Design review of a minibinder against a DUF6265 domain-containing protein

The target is a DUF6265 domain-containing protein from Gammaproteobacteria.

Target sequence: MIRKLAGLFLLTPFLSARADIADLRWMAGCWSQDGRESGSVEQWTAPAGGTILGMSRIVSGGKTVAFEFLRIVEEEDGWIRLVASPSGQETARFKLVSMSTNEVIFENPDHDFPQRIIYRLDSDSNLVGRIEREVNGTERTADFPMTRTKCGSEDESE

Starting binder sequence: MKKLDAAEKATDKTSIKIAELYLKGLTIQEIMKKVPYSMASLSTKTIKRLNPELYKKFKKKLKKE

Predicted structure:
């Protein structure tokens, strides 16, 4: 709308209701998985180029027993998606459906489990990942609490 | 790349173990504390491939009220 012809809006508020991948910078960093063996970690890059890249690793009995490559990406259809490629399993995609200052929610209702993945920063050093499936208002859930570390320090921090 | 092979084998065993524990009555939260599993890794397709009968029971319980 150029002369109020359509009011395009330039104006309209820009509420932070519309998601911008740059608003997920709070996830960036290196994170140790609470309660798991040393070397069990998750890492996320800062946003750049319409993407955030991530990875996770679980160590048990002195061996890597699971890993996952992750990305958060602005896709051509206008959605932001979390794309997860876990070791030994097919890649899964979850749409960003909610974002606030310290929390983001991704969903795929066609998955058996999980159908929802949540990241929430509880403090500068505490990130919680959460997975969920909801059936008739009852949720099946698990939390994955994590603590910020220096990148590259998991081999040294013990 | 033996660590990668070990992780793939561990994923198969972990997927079956998750289904078995769930059918025994553990909550998902309790199970995730017992098994080495990452957040987005639970896939019922692995269970279905390895043990179709177990998969049917697991999926039925997962959807039940």

All structures here are computed models, and the binding outcomes drawn from them are predictions rather than measurements.

The first variant makes the binder replacements Y22H+Q29F+Y55F. Y22 hydrogen-bonds to target R140, Q29 to the backbone of target T141 and D143, and Y55 grazes target D112. The change is predicted to destabilize the complex. F29 spreads across target F113, I131 and R133, but the hydrogen bonds at 22 and 29 disappear, and the added packing may not repay their loss.

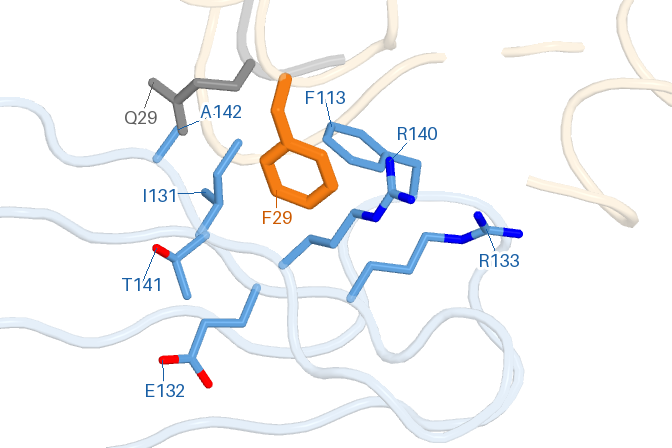
Q29F near target F113, I131 and R133, with the old binder overlaid on the new pose, the old side chain gray, the new one orange and target residues blue. Dashes in these pictures mark polar contacts in a single prediction; the text follows the consensus of the predictions, so the two can differ.

In I28V+L62N+K63P, I28 of helix 2 starts against target F113 and T141, while in helix 4, L62 meets target D112, F113 and R133 and K63 is peripheral. Strong destabilization is predicted. No reliable pose emerges, so any reason is tentative: nonpolar cover around target F113 may shrink, and proline may disturb the helix.

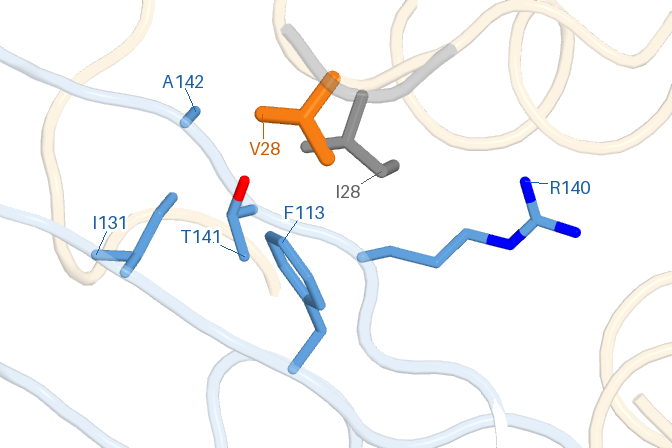
I28V beside target F113, I131 and T141.

L4K+A40L+S41Y+T44A alters the noncontacting L4, loop residues A40 and S41 near target P86, and T44, which hydrogen-bonds to target D112. This variant is predicted to destabilize the complex. Y41 reaches target H111 and P114 and L40 touches P86, but A44 cannot make the hydrogen bond. That loss or crowding of the loop could be responsible.

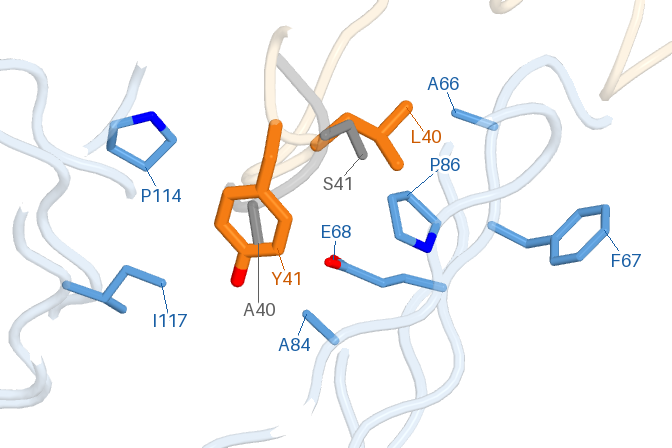
S41Y and A40L near target E68, A84, P86 and P114.

Next comes A7Y+S38F+M39V+K61W. A7 rests on target V65 and F67, S38 hydrogen-bonds to target E68, M39 sits among target Y119, G129, I131 and F144, and K61 skims target R140. The prediction is a less stable complex, with an uncertain pose. Phenylalanine lacks the hydroxyl for E68, and valine may be too short for methionine's pocket.

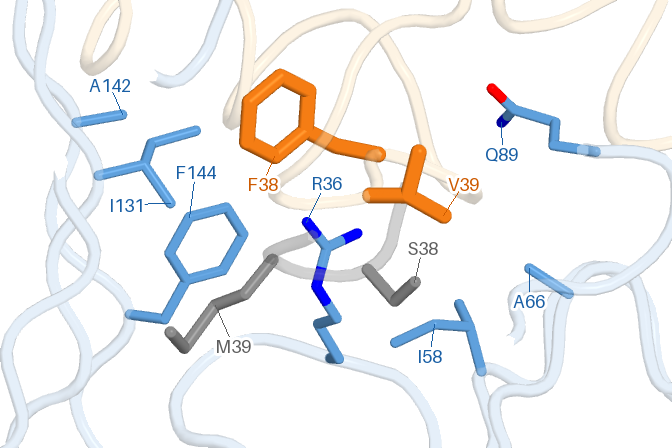
M39V and S38F near target I58, I131 and F144, with the variant overlaid on the earlier design's pose.

L42F+Y55F+L62A changes both leucines that touch target F113, along with Y55 at the edge of target D112. The complex is predicted to be destabilized. F42 still meets F113, whereas A62 has only a backbone hydrogen bond to target R133. Lost packing at 62 is a plausible cause.

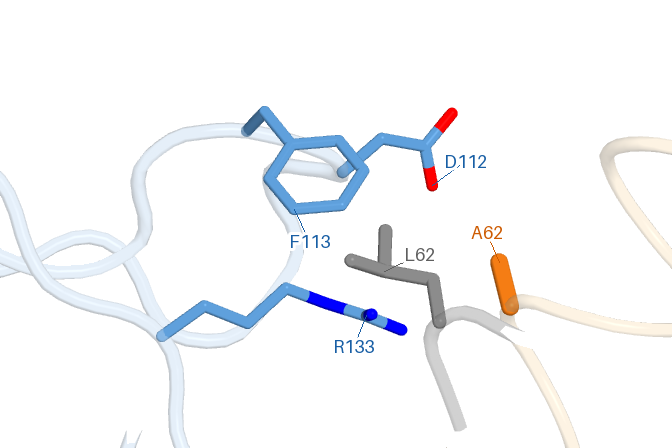
L62A beside target D112, F113 and R133.

In A7S+I28L+Q29M+A40G, the outgoing A7 contacts target V65 and F67, I28 contacts F113 and T141, Q29 bonds to the T141–D143 strand, and A40 lies loosely near E68. These replacements are predicted to destabilize the complex. S7 shifts toward target T64, L28 toward R133, and G40 bonds to E68 through its backbone. M29, like F29, trades strand hydrogen bonds for packing while binder M32 leaves target A142 and F144, suggesting that glutamine helps position helix 2.

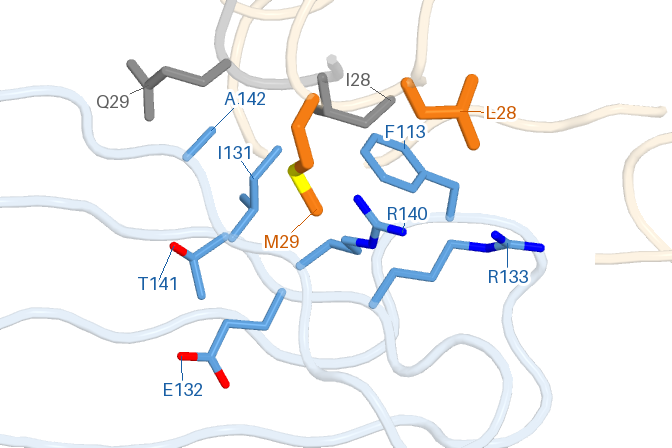
Q29M and I28L near target F113, I131, R133 and T141.

M32Q+K45R+L62I replaces M32 against target A142 and F144, K45 in its salt bridge with target E90, and L62 beside target F113. Destabilization is predicted, and the binder cannot be placed with confidence. A polar amide may suit M32's nonpolar site poorly, though no contacts are available to show this.

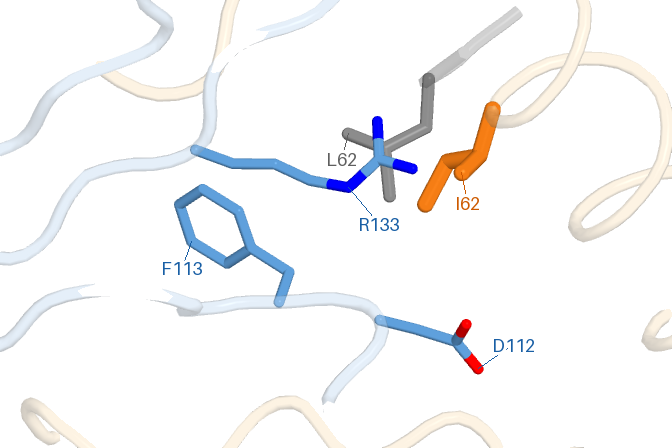
L62I near target D112, F113 and R133.

With A10S+D12Q+S38T, the affected residues are A10 on target V65, D12 with no lasting contact, and S38 bonded to target E68. The variant is predicted to stabilize the complex and becomes the working design. S10 and Q12 hydrogen-bond to the backbone of target V65 and G88, respectively. T38 keeps the E68 bond and adds packing along target A66–E68. Each could help, by pairing an exposed backbone group or filling space without giving up a hydroxyl.

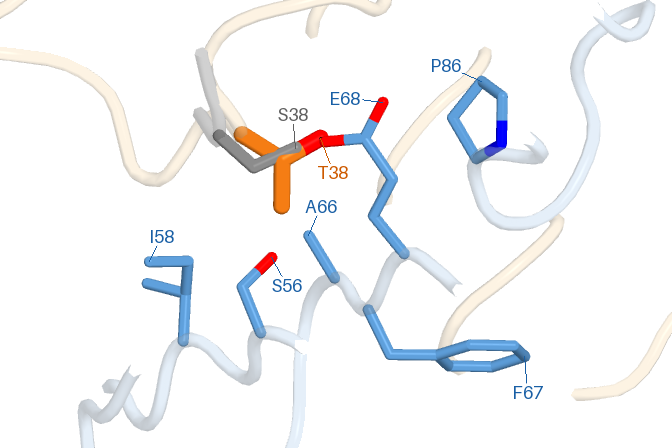
S38T beside target A66, F67 and E68.

Y22F+P36A+Y37R+L62D is built on that design, where Y22 bonds to target R140, P36 rests on V65, Y37 bonds to Q89, and L62 contacts D112, F113 and R133. It is predicted to destabilize the complex greatly. F22, A36 and R37 make little contact. D62 forms a salt bridge with target R133, which apparently cannot offset the lost packing and hydrogen bonds.

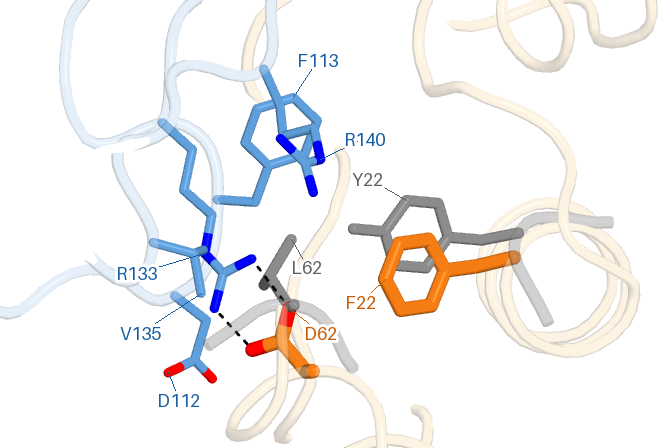
L62D and Y22F near target D112, F113, R133 and R140.

S15A+I28M+Y37M+L42F replaces S15 and Y37, both hydrogen-bonded to target Q89, and I28 and L42, both against target F113. A more stable complex is predicted, and all four replacements are carried forward. M28 and F42 stay on F113, M37 touches target F144 and bonds through its backbone to target R36, and A15 only brushes Q89. Better nonpolar fit may outweigh the lost bonds, although L42F also appeared in a destabilizing variant and cannot be credited alone.

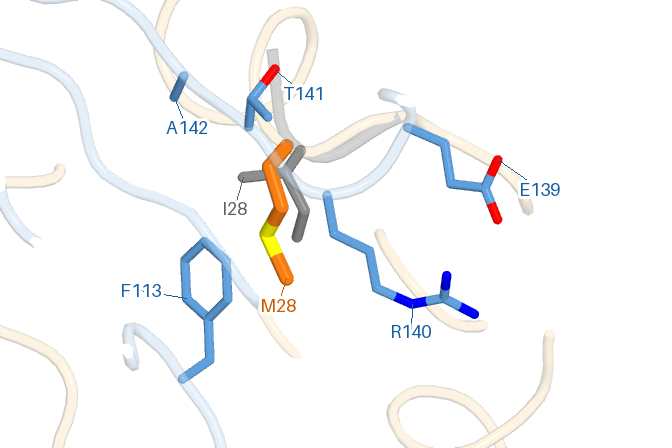
I28M near target F113, R140 and T141.

In T11S+S41G+I47V, T11 starts against target S87 and Q89, S41 bonds through its backbone to target E68 and Q89, and I47 has no steady partner. This combination is predicted to stabilize the complex, so it becomes the working design. S11 adds hydrogen bonds to Q89, G41 keeps the backbone bonds, and V47 stays clear of the target. Binder A40 now meets target P86 and T46 gains contacts with Q89 and E90, suggesting that smaller residues let the surfaces settle together.

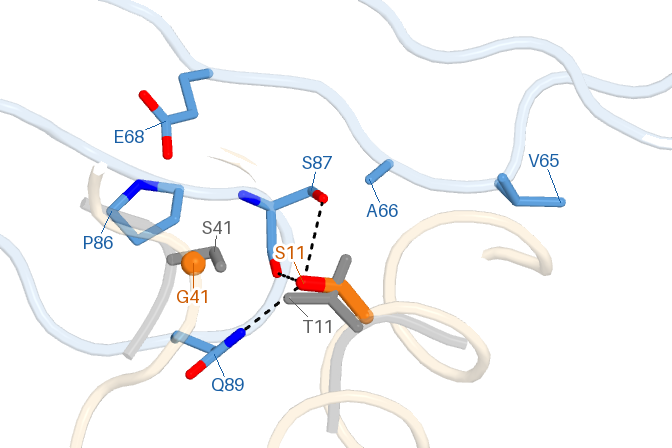
T11S and S41G near target E68, P86, S87 and Q89.

Q12N+Q29K+T38G+F58L affects Q12 on the backbone of target G88, Q29 on the T141–D143 strand, T38 against target I58 and E68, and the noncontacting binder F58. The predicted destabilization is large. N12, K29 and G38 retain only glancing contacts, so the likely cause is losing hydrogen bonds at separate sites together.

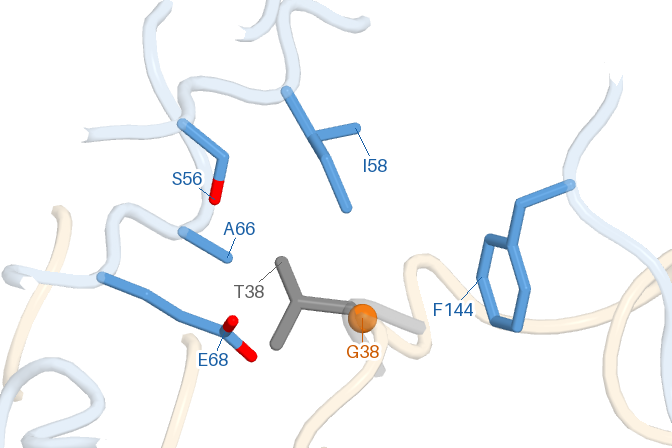
T38G near target S56, I58 and E68.

D5W+S11I+G41P changes D5 at the fringe of target F67, S11 bonded to target S87 and Q89, and G41 bonded to target E68 and Q89. The complex is predicted to be much less stable. W5 meets F67, I11 makes only packing contacts, and P41 lies against target A84, F94 and H111. Isoleucine has no hydroxyl and proline no backbone NH, which probably explains the missing hydrogen bonds.

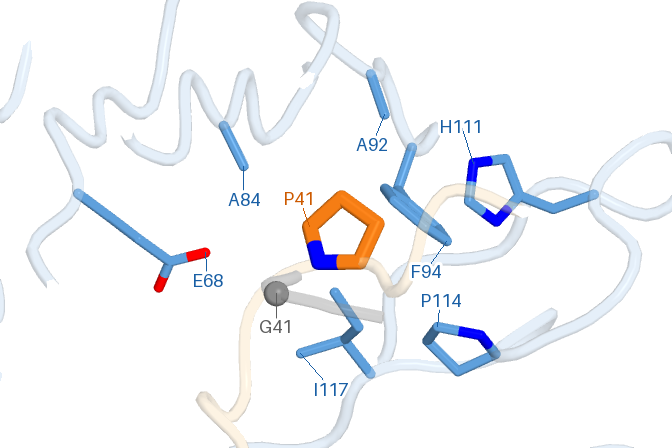
G41P near target E68, A84, F94 and H111, with the old binder overlaid on the new pose.

For E8I+F42Y+R49H, E8 initially lies along target F67, S87 and G88, F42 touches target F113, and R49 forms a salt bridge with target E90. The variant is predicted to destabilize the complex. Y42 keeps its partner, but I8 leaves F67, and both H49 and binder T46 lose their bonds to E90. Leaving that carboxylate less well paired may be costly.

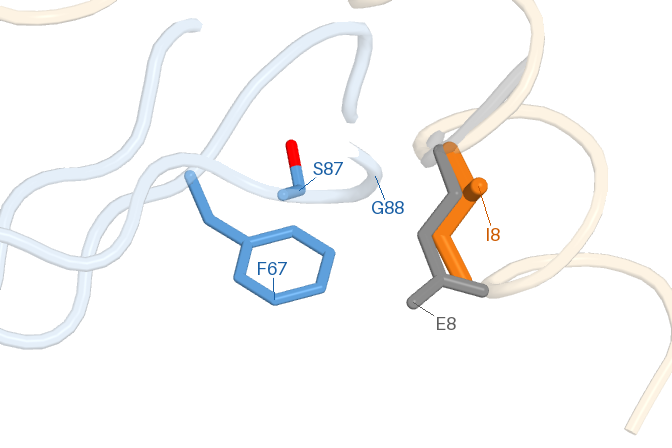
E8I beside target F67, S87 and G88.

D5K+E8Q+P36I+K59Y revisits D5 and E8 near target F67, and also replaces P36 on target I58 and V65 and K59 in its salt bridge with target D112. Here destabilization is predicted. K5 and Q8 lose F67, I36 loses V65, and Y59 touches D112 without supplying a positive charge. These losses may add up.

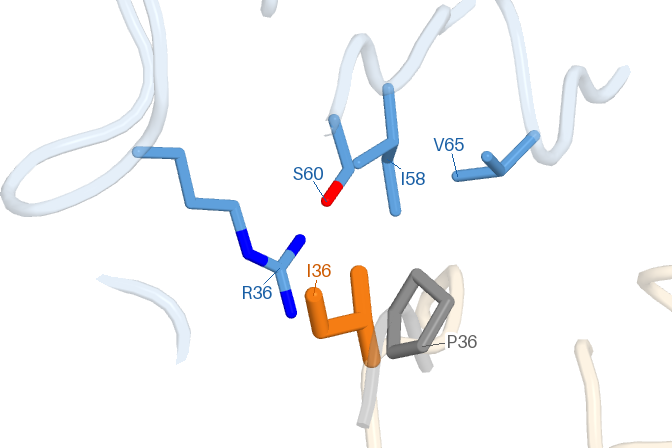
P36I near target R36, I58 and V65.

In S11E+A40D+Y55I, S11 begins bonded to target S87 and Q89, A40 to target E68, and Y55 to target D112. The replacements are predicted to destabilize the complex severely. E11 keeps hydrogen bonds to S87 and Q89, but both it and D40 bring negative charge close to E68, making repulsion a likely factor. I55 loses D112.

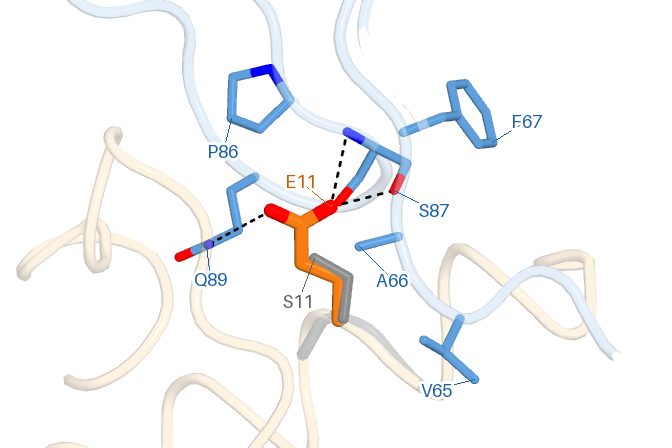
S11E near target A66, P86, S87 and Q89.

P36A+T38I+L62N replaces P36 on target I58 and V65, T38 with its hydrogen bond to target E68, and L62 against target D112 and R133. A far less stable complex is predicted. A36 keeps only I58, I38 touches E68 and P86 without a hydrogen bond, and N62 makes little contact. Backbone bonds from binder M32 and V35 to target R36 also vanish, suggesting that the central loop is less well seated.

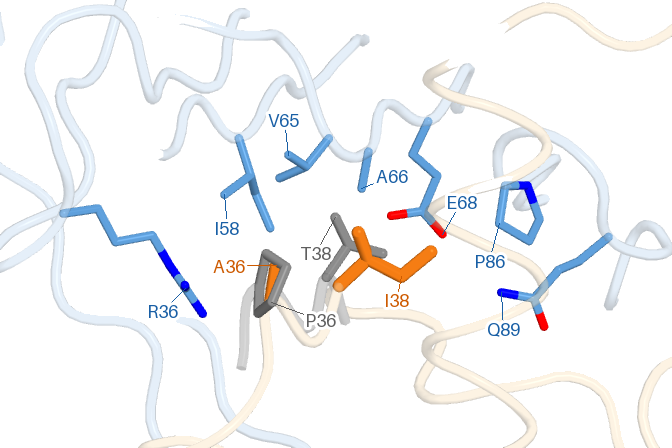
T38I and P36A near target R36, I58, V65 and E68.

The best design is therefore the working design, carrying A10S+T11S+D12Q+S15A+I28M+Y37M+S38T+S41G+L42F+I47V. It is predicted to form a far more stable complex than the starting binder, with a confidently modeled interface.

Final binder sequence: MKKLDAAEKSSQKTAIKIAELYLKGLTMQEIMKKVPMTMAGFSTKTVKRLNPELYKKFKKKLKKE

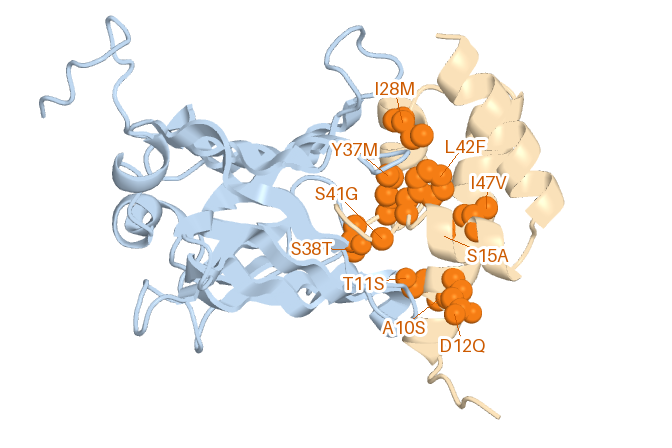
The final complex, with the target pale blue, the binder pale orange and side chains that differ from the start as orange spheres.

Because replacements always came in groups, preferences at single positions remain inferences. The predictions favor a closely fitted central binder loop: proline at 36, threonine at 38 offering a hydroxyl to target E68, methionine at 39 among target Y119, I131 and F144, and alanine and glycine at 40 and 41 with their backbone available for hydrogen bonds. In helix 1, they favor serines at 10 and 11 and glutamine at 12, bonding to target V65 and the S87–Q89 loop, with E8 alongside.

Elsewhere, the models favor binder Q29 on the target's T141–D143 strand, nonpolar M28 and F42 on target F113, M32 against target F144, and L62 beside target D112 and R133. Target D112 is served by binder T44, Y55 and K59, and target E90 by binder T46 and R49. The predictions argue against acidic residues near target E68, bulk or proline at binder 40 and 41, shortening binder L62, and trading the hydrogen bonds at 11, 29 or 38 for nonpolar contact.